Student: The target is 2-amino-4-hydroxy-6-hydroxymethyldihydropteridine pyrophosphokinase from Gammaproteobacteria.

Target sequence: MVGAKGGVSRGHQSSETAVGTSPQLAYIGLGSNLESPVEQLREALNELATLPLSRLVATSSLYASRPVGPQDQPDFINAVAALETCLSPLALLDQLQALEQQHRRHRHRHWGPRTLDLDLLLYANNAIDVPRLQLPHPQMTARAFVLLPLAEIAPSLNLLQQPLSAWLKRVEDQGLERLPDA

Starting minibinder: SVEEKLKAVVKETVELFKDYKEADMSPEEKKKHFAESFAASALRQGFSKEQIKKFLKKYLPEILKEYFGI

The predicted pose of the binder on its target:
Amino acid sequence: MVGAKGGVSRGHQSSETAVGTSPQLAYIGLGSNLESPVEQLREALNELATLPLSRLVATSSLYASRPVGPQDQPDFINAVAALETCLSPLALLDQLQALEQQHRRHRHRHWGPRTLDLDLLLYANNAIDVPRLQLPHPQMTARAFVLLPLAEIAPSLNLLQQPLSAWLKRVEDQGLERLPDA
Amino acid sequence: SVEEKLKAVVKETVELFKDYKEADMSPEEKKKHFAESFAASALRQGFSKEQIKKFLKKYLPEILKEYFGI
């Protein structure tokens, strides 16, 4: 059943297309390597607090990571936020994408370094596998820049039936540095 | 006007759908998703639930036909 249905329960899936009546806990990954990536992420965290039918309940420290690929790229700055929301998973995704677009237009940047990235990582305990959205985010178990900030704000979280500490051991040497608060 | 501003929110919301035009949603699922996403965007921009509900009651059928062929 799980493999054939991609781990999706019909009962939990039915709420993804409607405005929910009870809040759910979602986790959002943030990343930027723009000219002021620390300020970009702080602005994005403030913007997450403005999402409708939602409440920003926790934010991680900012983390710097070495870029994967060309070494002449600037470092990425990453964070994770916890959001309590009544938005369905797809409506939340739409709002995250709207914030990404708004960030690009305000910066007037069409070319050059990477822009702000906002990723939906987890939505309650839902397993979702539709063309637009896979949850848990399929790459999060291999990314220290997701797992470490997530473990900072949700240390007791089990991911795919294992504690975050187990996943963190598999990514220990990805060159991640926690930044001090400004 | 409120109506003109909410029509701009419609265009913004439809633009988000361009990124996944291959979505295999039924017409009813598209209607529900659009209405939720539009309402969320309008709430974020400061419109009241009553303004949003009134607007959708008046314009949702026309929007679905124009942008989604429903």
């Amino acid at each position: 059943m799980v493999g054939a249905k991609g781990g999706v329960s019909r009962g939990h899936q039915s709420s993804e297309t409607a405005v929910g009546t009870s809040p759910q806990l979602a986790y959002i990954g943030l990343g930027s390597n723009l000219e002021s990536p620390v300020e970009q992420l702080r602005e994005a965290l403030n913007e997450l607090a403005t999402l409708p039918l939602s409440r920003l309940v926790a934010t991680s420290s900012l983390y710097a990571s070495r870029p994967v690929g060309p070494q002449d790229q600037p470092d990425f700055i990453n964070a994770v936020a916890a959001l309590e929301t009544c938005l369905s998973p797809l409506a939340l995704l739409d709002q995250l994408q709207a914030l990404e677009q708004q960030h690009r237009r305000h910066r007037h940047r069409h070319w050059g370094p990477r822009t702000l990235d906002l990723d939906l990582l987890l939505y309650a305990n839902n397993a979702i596998d539709v063309p637009r959205l896979q949850l848990p985010h399929p790459q999060m178990t291999a990314r220290a820049f997701v797992l470490l900030p997530l473990a900072e704000i949700a240390p007791s979280l089990n991911l795919l039936q294992q504690p975050l500490s187990a996943w963190l051991k598999r990514v220990e040497d990805q060159g991640l540095e926690r930044l001090p608060d400004a | 006007s409120v109506e003109e501003k909410l029509k701009a929110v419609v265009k913004e919301t439809v633009e988000l759908f361009k990124d996944y035009k291959e979505a295999d949603m039924s017409p009813e699922e598209k209607k529900k998703h659009f209405a939720e996403s539009f309402a969320a965007s309008a709430l974020r921009q400061g419109f009241s639930k009553e303004q949003i509900k009134k607007f959708l009651k008046k314009y949702l059928p026309e929007i679905l036909k124009e942008y989604f062929g429903i």

Tutor: All structures and binding changes here are computed predictions, unconfirmed by measurement.

Student: In the binder, Glu12 on helix 1 has no steady target contact, while Arg44 on helix 2 rests against target Pro52 and hydrogen-bonds to Gln95 and Gln102. What happens to binding with aspartate in place of Glu12 and proline in place of Arg44?

Tutor: Predicted binding gets much weaker, with no reliable placement on the target. Proline cannot make arginine's hydrogen bonds and may distort the helix, though neither mutation is isolated.

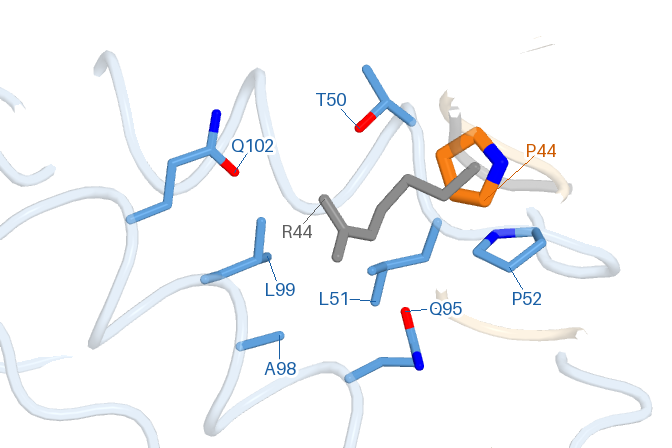
Proline in place of Arg44, overlaid on the parent's pose, with the old side chain gray, the new orange, and target residues including Pro52 and Gln95 blue. The close-ups each come from a single predicted structure, whose polar contacts are dashed; the description keeps to bonds found in a majority of the models.

Student: Binder Tyr20, on helix 1, lies against target Arg132 and hydrogen-bonds to it. Is phenylalanine in place of Tyr20, with proline in place of Glu12, a neutral change?

Tutor: No, it is predicted to be very detrimental, and no convincing complex forms. Either the missing hydroxyl or a proline within helix 1 could be responsible.

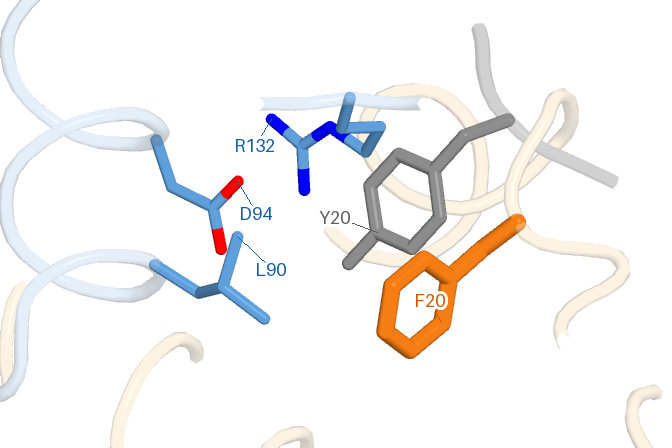
Phenylalanine in place of Tyr20, near target Asp94 and Arg132.

Student: Binder Ser37, on helix 2, touches and hydrogen-bonds to target Asp94. Is the interaction likely to be reinforced by threonine in place of Ser37?

Tutor: No, likely badly undermined, with no dependable pose. Threonine keeps a hydroxyl, so its branching next to the backbone may be what fits poorly.

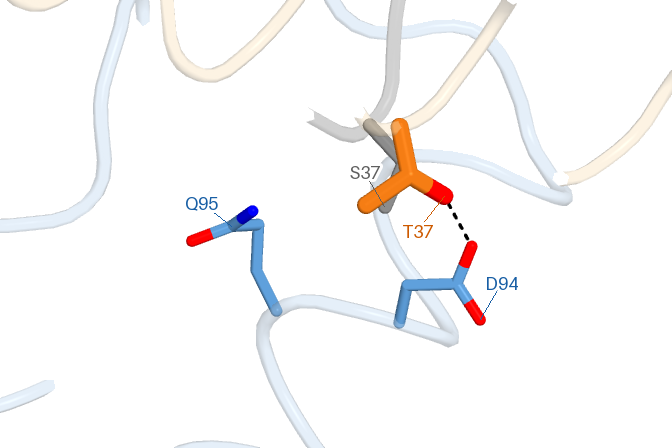
Threonine in place of Ser37, near target Asp94 and Gln95.

Student: On binder helix 2, Glu36 touches target Val19 and Ala91 and hydrogen-bonds to Ser88's side chain and backbone. Binder Ala40 meets target Gln95. Say what aspartate in place of both Glu12 and Glu36, plus threonine in place of Ala40, does to the interaction.

Tutor: It greatly loosens the modelled interaction, leaving the pose uncertain. The shorter aspartate may not reach target Ser88, but the other mutations could contribute.

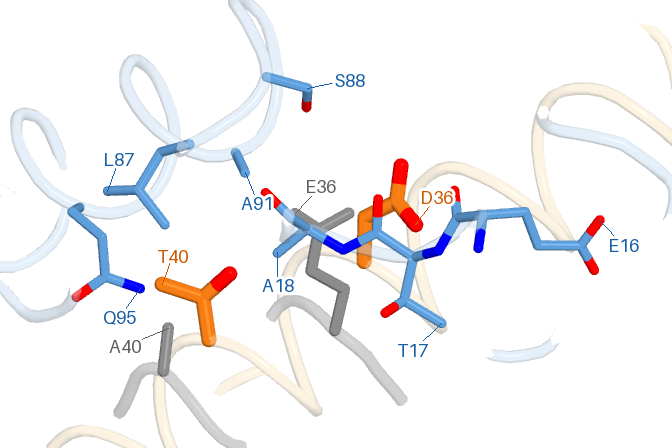
Aspartate in place of Glu36 and threonine in place of Ala40, near target Ser88 and Gln95.

Student: Would arginine in place of Tyr20, the partner of target Arg132, be a step backward for this binder?

Tutor: No, the prediction is more like standing still, so the parent sequence stays. The pose shifts, and binder Arg20 touches target Arg132 and hydrogen-bonds to Gln97. That bond may offset the neighboring positive charges and binder Arg44's lost bond to target Gln95.

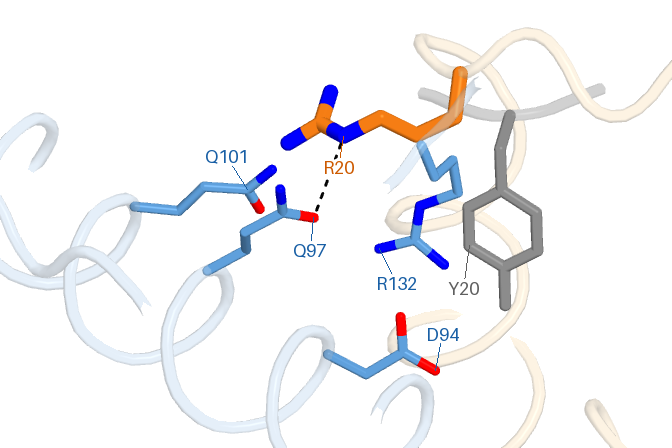
Arginine in place of Tyr20, near target Gln97 and Arg132.

Student: Binder Leu16, on helix 1, sits against target Asp94, Gln97 and Ala98. Would methionine in place of Leu16 and isoleucine in place of Glu12 likely compromise the binder's hold?

Tutor: Yes, likely severely, and no credible pose emerges. Flexible methionine may fit this surface less well than leucine, though its effect cannot be separated from isoleucine's.

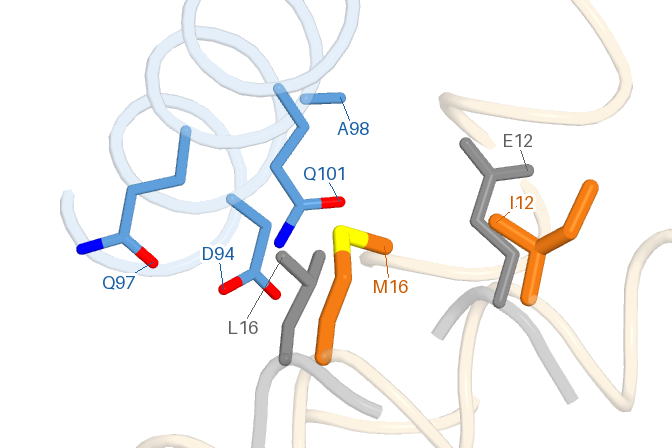
Methionine in place of Leu16 and isoleucine in place of Glu12, near target Gln97 and Ala98.

Student: Binder Leu16 and Ser37 both touch target Asp94, and binder Tyr20 meets target Arg132. What happens with glutamine in place of Leu16 and alanine in place of both Tyr20 and Ser37?

Tutor: Computed binding gets far weaker, without a trustworthy pose. Removing nonpolar packing and hydrogen bonds together probably costs too much.

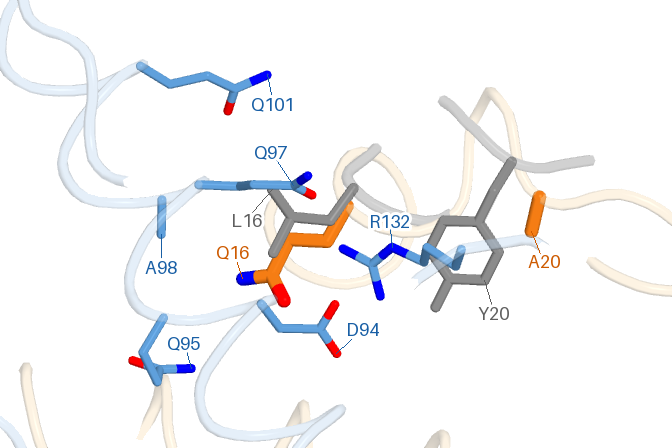
Glutamine in place of Leu16 and alanine in place of Tyr20, overlaid on the parent's pose near target Asp94 and Arg132.

Student: Binder Phe17, on helix 1, only grazes target Asp94, and binder Lys53, on helix 3, has no lasting contact. Are valine in place of Phe17 and glutamate in place of Lys53 neutral together?

Tutor: No, they are predicted to be beneficial, and both enter the parent sequence. Val17 just brushes target Asp94 and Arg132, while binder Glu53 finds no steady partner. These contacts don't explain the gain.

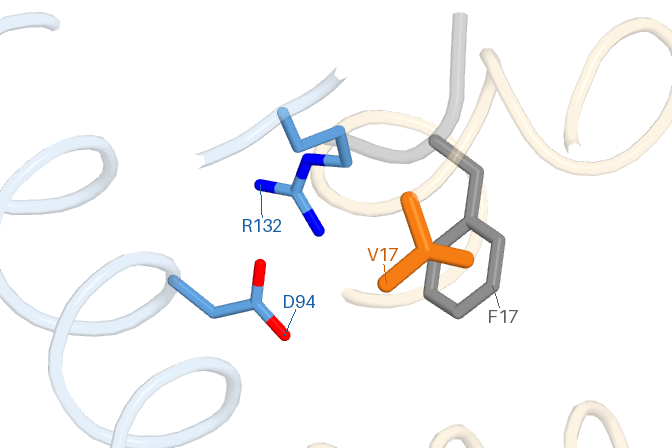
Valine in place of Phe17, near target Asp94 and Arg132.

Student: On binder helix 2, His33 touches target Leu90 and bonds to Asp94. Binder Arg44 touches target Pro52 and bonds to Gln102. Is the interaction reinforced by isoleucine in place of His33, lysine in place of Arg44, and asparagine in place of the lightly engaged Val17?

Tutor: No, likely strongly undermined. Asn17 gains a hydrogen bond to target Asp94, while binder Ile33 and Lys44 keep the packing but lose the hydrogen bonds. Those losses or the new polarity at position 17 might matter, but no single cause is established.

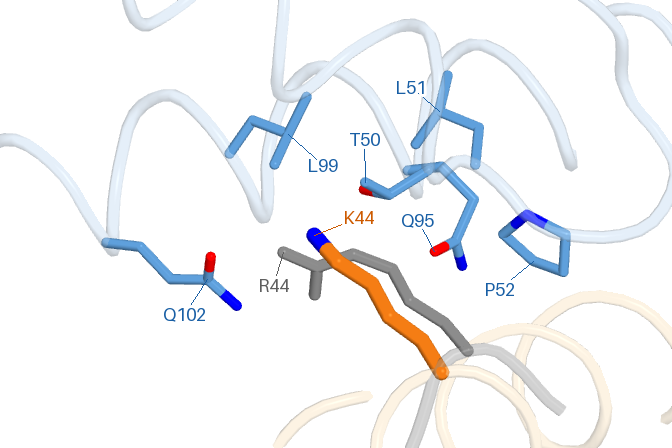
Lysine in place of Arg44, near target Pro52 and Gln102.

Student: Binder Ser37 still hydrogen-bonds to target Asp94. Say what asparagine in place of Ser37 does.

Tutor: It sharply loosens the predicted interaction, and the placement becomes unreliable. The longer amide may not suit the way this parent sequence sits on the target.

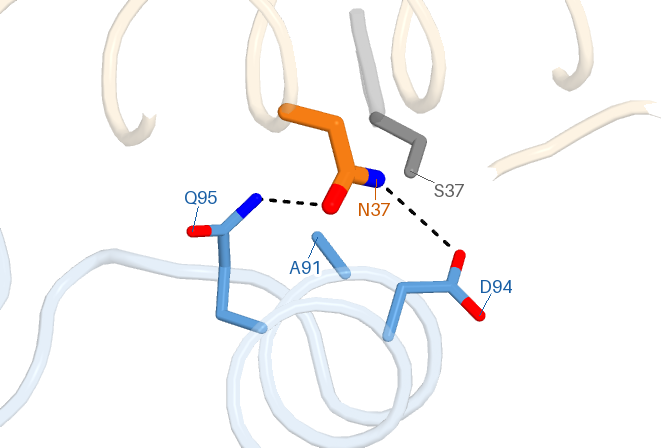
Asparagine in place of Ser37, near target Ala91, Asp94 and Gln95.

Student: Binder Leu16 now touches target Asp94 and Ala98, with its backbone bonded to Arg132. Binder Glu36 and Ser37 bond to target Ser88 and Asp94, respectively. Would proline in place of Leu16, aspartate in place of Glu36 and phenylalanine in place of Ser37 be a step backward?

Tutor: Yes, modelled binding worsens greatly, with no clear pose. A disturbed helix, a shortened acid and a bulky ring at a polar site are all plausible causes.

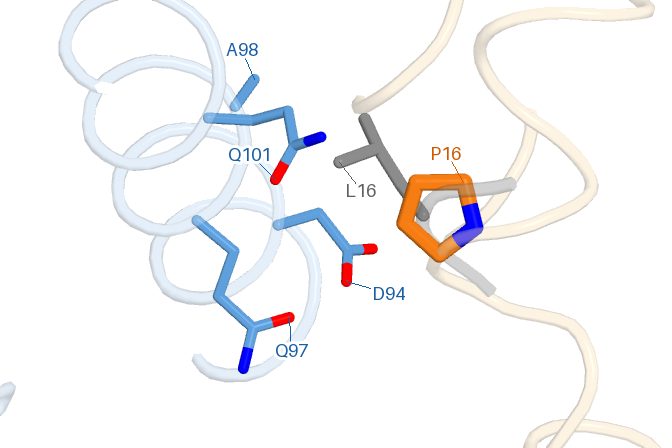
Proline in place of Leu16, near target Asp94 and Ala98.

Student: Binder Lys32, on helix 2, has no regular target partner, whereas binder Leu16 lies against target Asp94 and Ala98. Would alanine in place of Leu16 and arginine in place of Lys32 compromise the hold?

Tutor: Yes, a large loss is expected, and the complex is poorly defined. Alanine probably gives up leucine's packing, although arginine may share the blame.

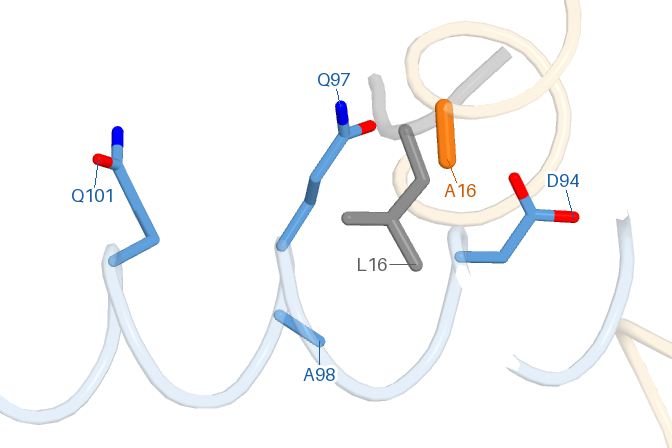
Alanine in place of Leu16, near target Asp94 and Ala98.

Student: Binder Ser37 and Ala40 meet target Asp94 and Gln95, respectively, and binder Lys49, on helix 3, lacks a steady contact. What happens with asparagine in place of Ser37, valine in place of Ala40 and methionine in place of Lys49?

Tutor: Predicted binding improves, and all three join the parent sequence. Asn37 hydrogen-bonds to target Asp94 and Gln95, binder Val40 nestles against target Pro52, Leu87 and Gln95, and binder Met49 reaches target Val19.

The pose shifts, bringing binder Tyr20 against target Asp94 and binder Glu36 against target Gly20 and Leu87, while binder Ser41 loses its bond to target Gln95. The added nonpolar packing may seat the binder so that asparagine, unfavorable alone, now fits.

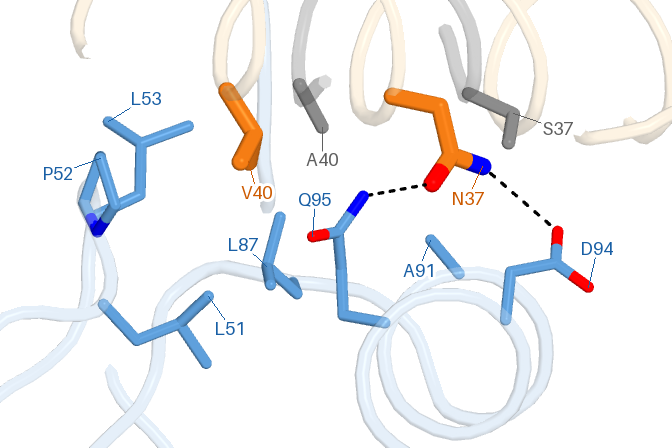
Valine in place of Ala40 and asparagine in place of Ser37, near target Pro52, Leu87, Asp94 and Gln95.

Student: Is alanine in place of Val40, which contacts target Pro52, Leu87 and Gln95, a neutral change?

Tutor: No, it is computed to be highly detrimental, leaving no reliable pose. This isolates valine's importance in this parent sequence: its extra methyl groups probably cover a nonpolar patch that alanine cannot reach.

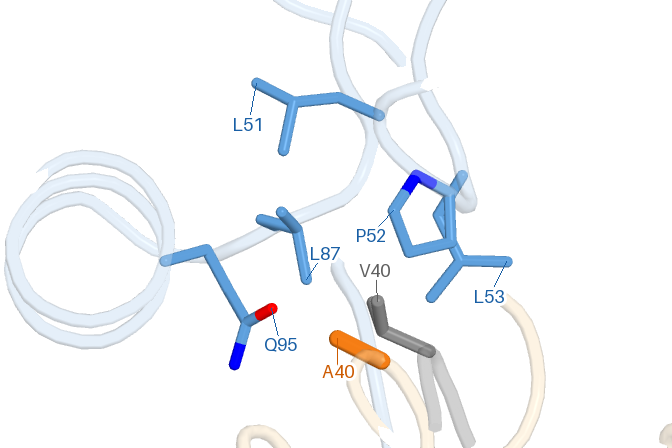
Alanine in place of Val40, near target Pro52 and Leu87.

Student: Binder His33 now touches target Leu90, Ala91 and Asp94, hydrogen-bonding to the last. Is the interaction reinforced by isoleucine in place of His33 alone?

Tutor: Yes, likely reinforced, and the parent sequence takes it up. Ile33 loses target Asp94 but stays against Leu90 and Ala91, suggesting that a nonpolar match is worth more here than the hydrogen bond. Its earlier poor showing may reflect the accompanying mutations or the different parent.

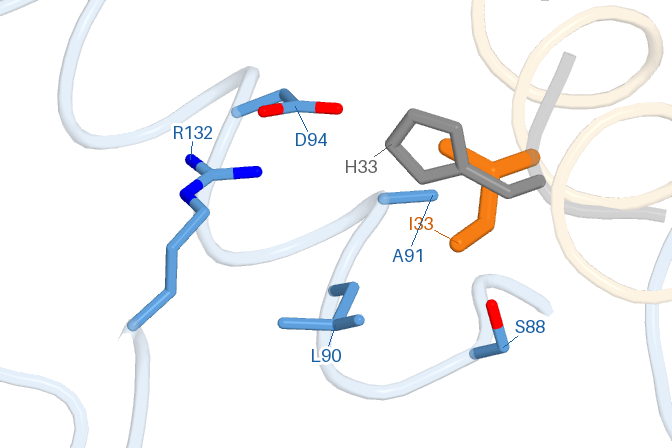
Isoleucine in place of His33, near target Leu90, Ala91 and Asp94.

Student: Binder Glu53 now skims target Gly11, Gln13, Ala18 and Val19. Say what lysine in place of Glu53 does.

Tutor: Nothing notable; the predicted interaction holds, and the parent sequence keeps glutamate. Lys53 leans on target Thr17. Charge seems unimportant here, hinting that binder Val17 drove the earlier paired gain, though the background has since changed.

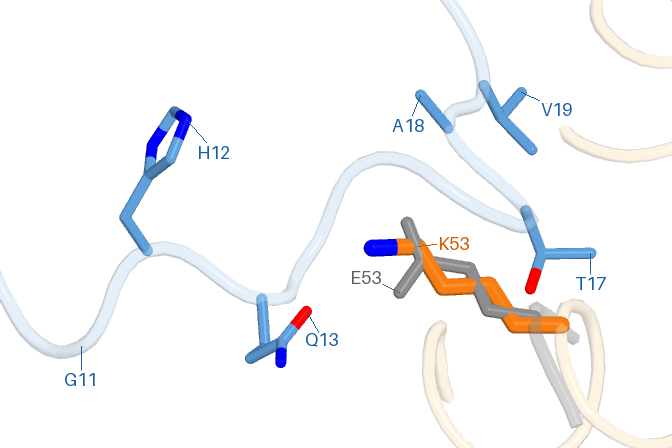
Lysine in place of Glu53, near target Thr17 and Val19.

Student: Binder Tyr20 now hydrogen-bonds to target Asp94 and Arg132 and rests on the latter. Binder Glu50, on helix 3, has no stable contact. Would phenylalanine in place of Tyr20 and aspartate in place of Glu50 be a step backward?

Tutor: Yes, expected binding worsens greatly, with no convincing pose. Losing tyrosine's hydrogen-bonding hydroxyl is the likelier cause, but aspartate could also destabilize helix 3.

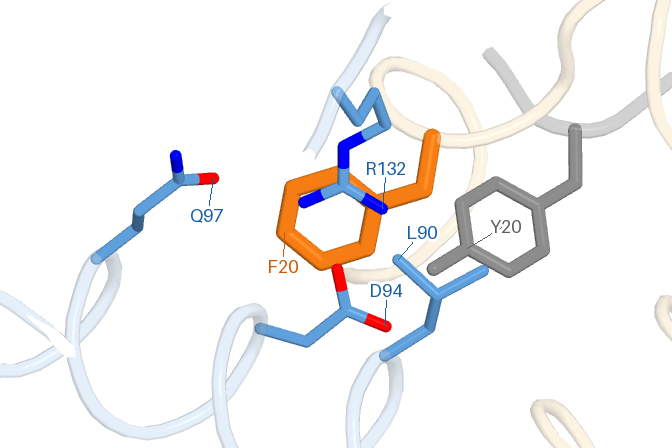
Phenylalanine in place of Tyr20, overlaid on the parent's pose near target Asp94 and Arg132.

Student: Which design is best overall?

Tutor: The one carrying Val17, Ile33, Asn37, Val40, Met49 and Glu53. It is predicted to bind far better than the start, with a confidently modelled interface.

Final sequence: SVEEKLKAVVKETVELVKDYKEADMSPEEKKKIFAENFAVSALRQGFSMEQIEKFLKKYLPEILKEYFGI

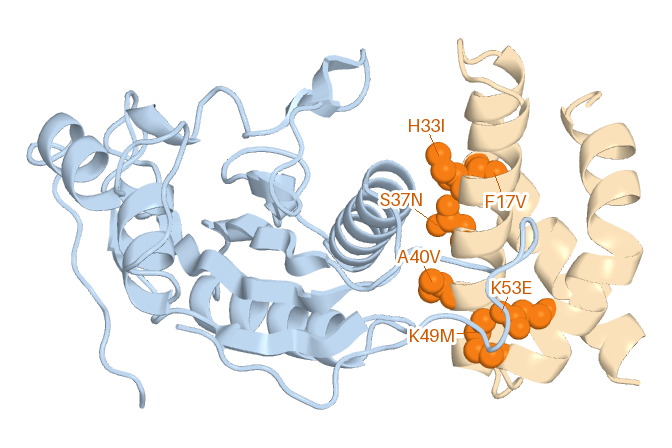
The final complex, with the target pale blue, the binder pale orange, and side chains that differ from the start as orange spheres.

Student: What does this target want from a binder?

Tutor: The predictions favor a helix 2 that combines nonpolar packing with hydrogen bonds. Binder Ile33 suits target Leu90 and Ala91, and binder Val40 suits target Pro52 and Leu87. Between them, binder Glu36 offers a long acid to target Ser88, and binder Asn37 offers an amide to target Asp94 and Gln95, though it fares well only in designs that also carry Val40.

Around this core, binder Leu43 and Arg44 cover target Pro52, and binder Met49 meets target Val19. On helix 1, the favored designs keep Leu16, Val17 and a large hydrogen-bonding side chain at position 20. Binder position 53 tolerates either charge.

In the binder, the predictions argue against threonine at 37 and against pairing Asn37 with alanine at 40. Prolines within the helices, replacing Leu16, shortening Glu36 and removing Tyr20's hydroxyl also look unfavorable, though that evidence comes only from combined mutations.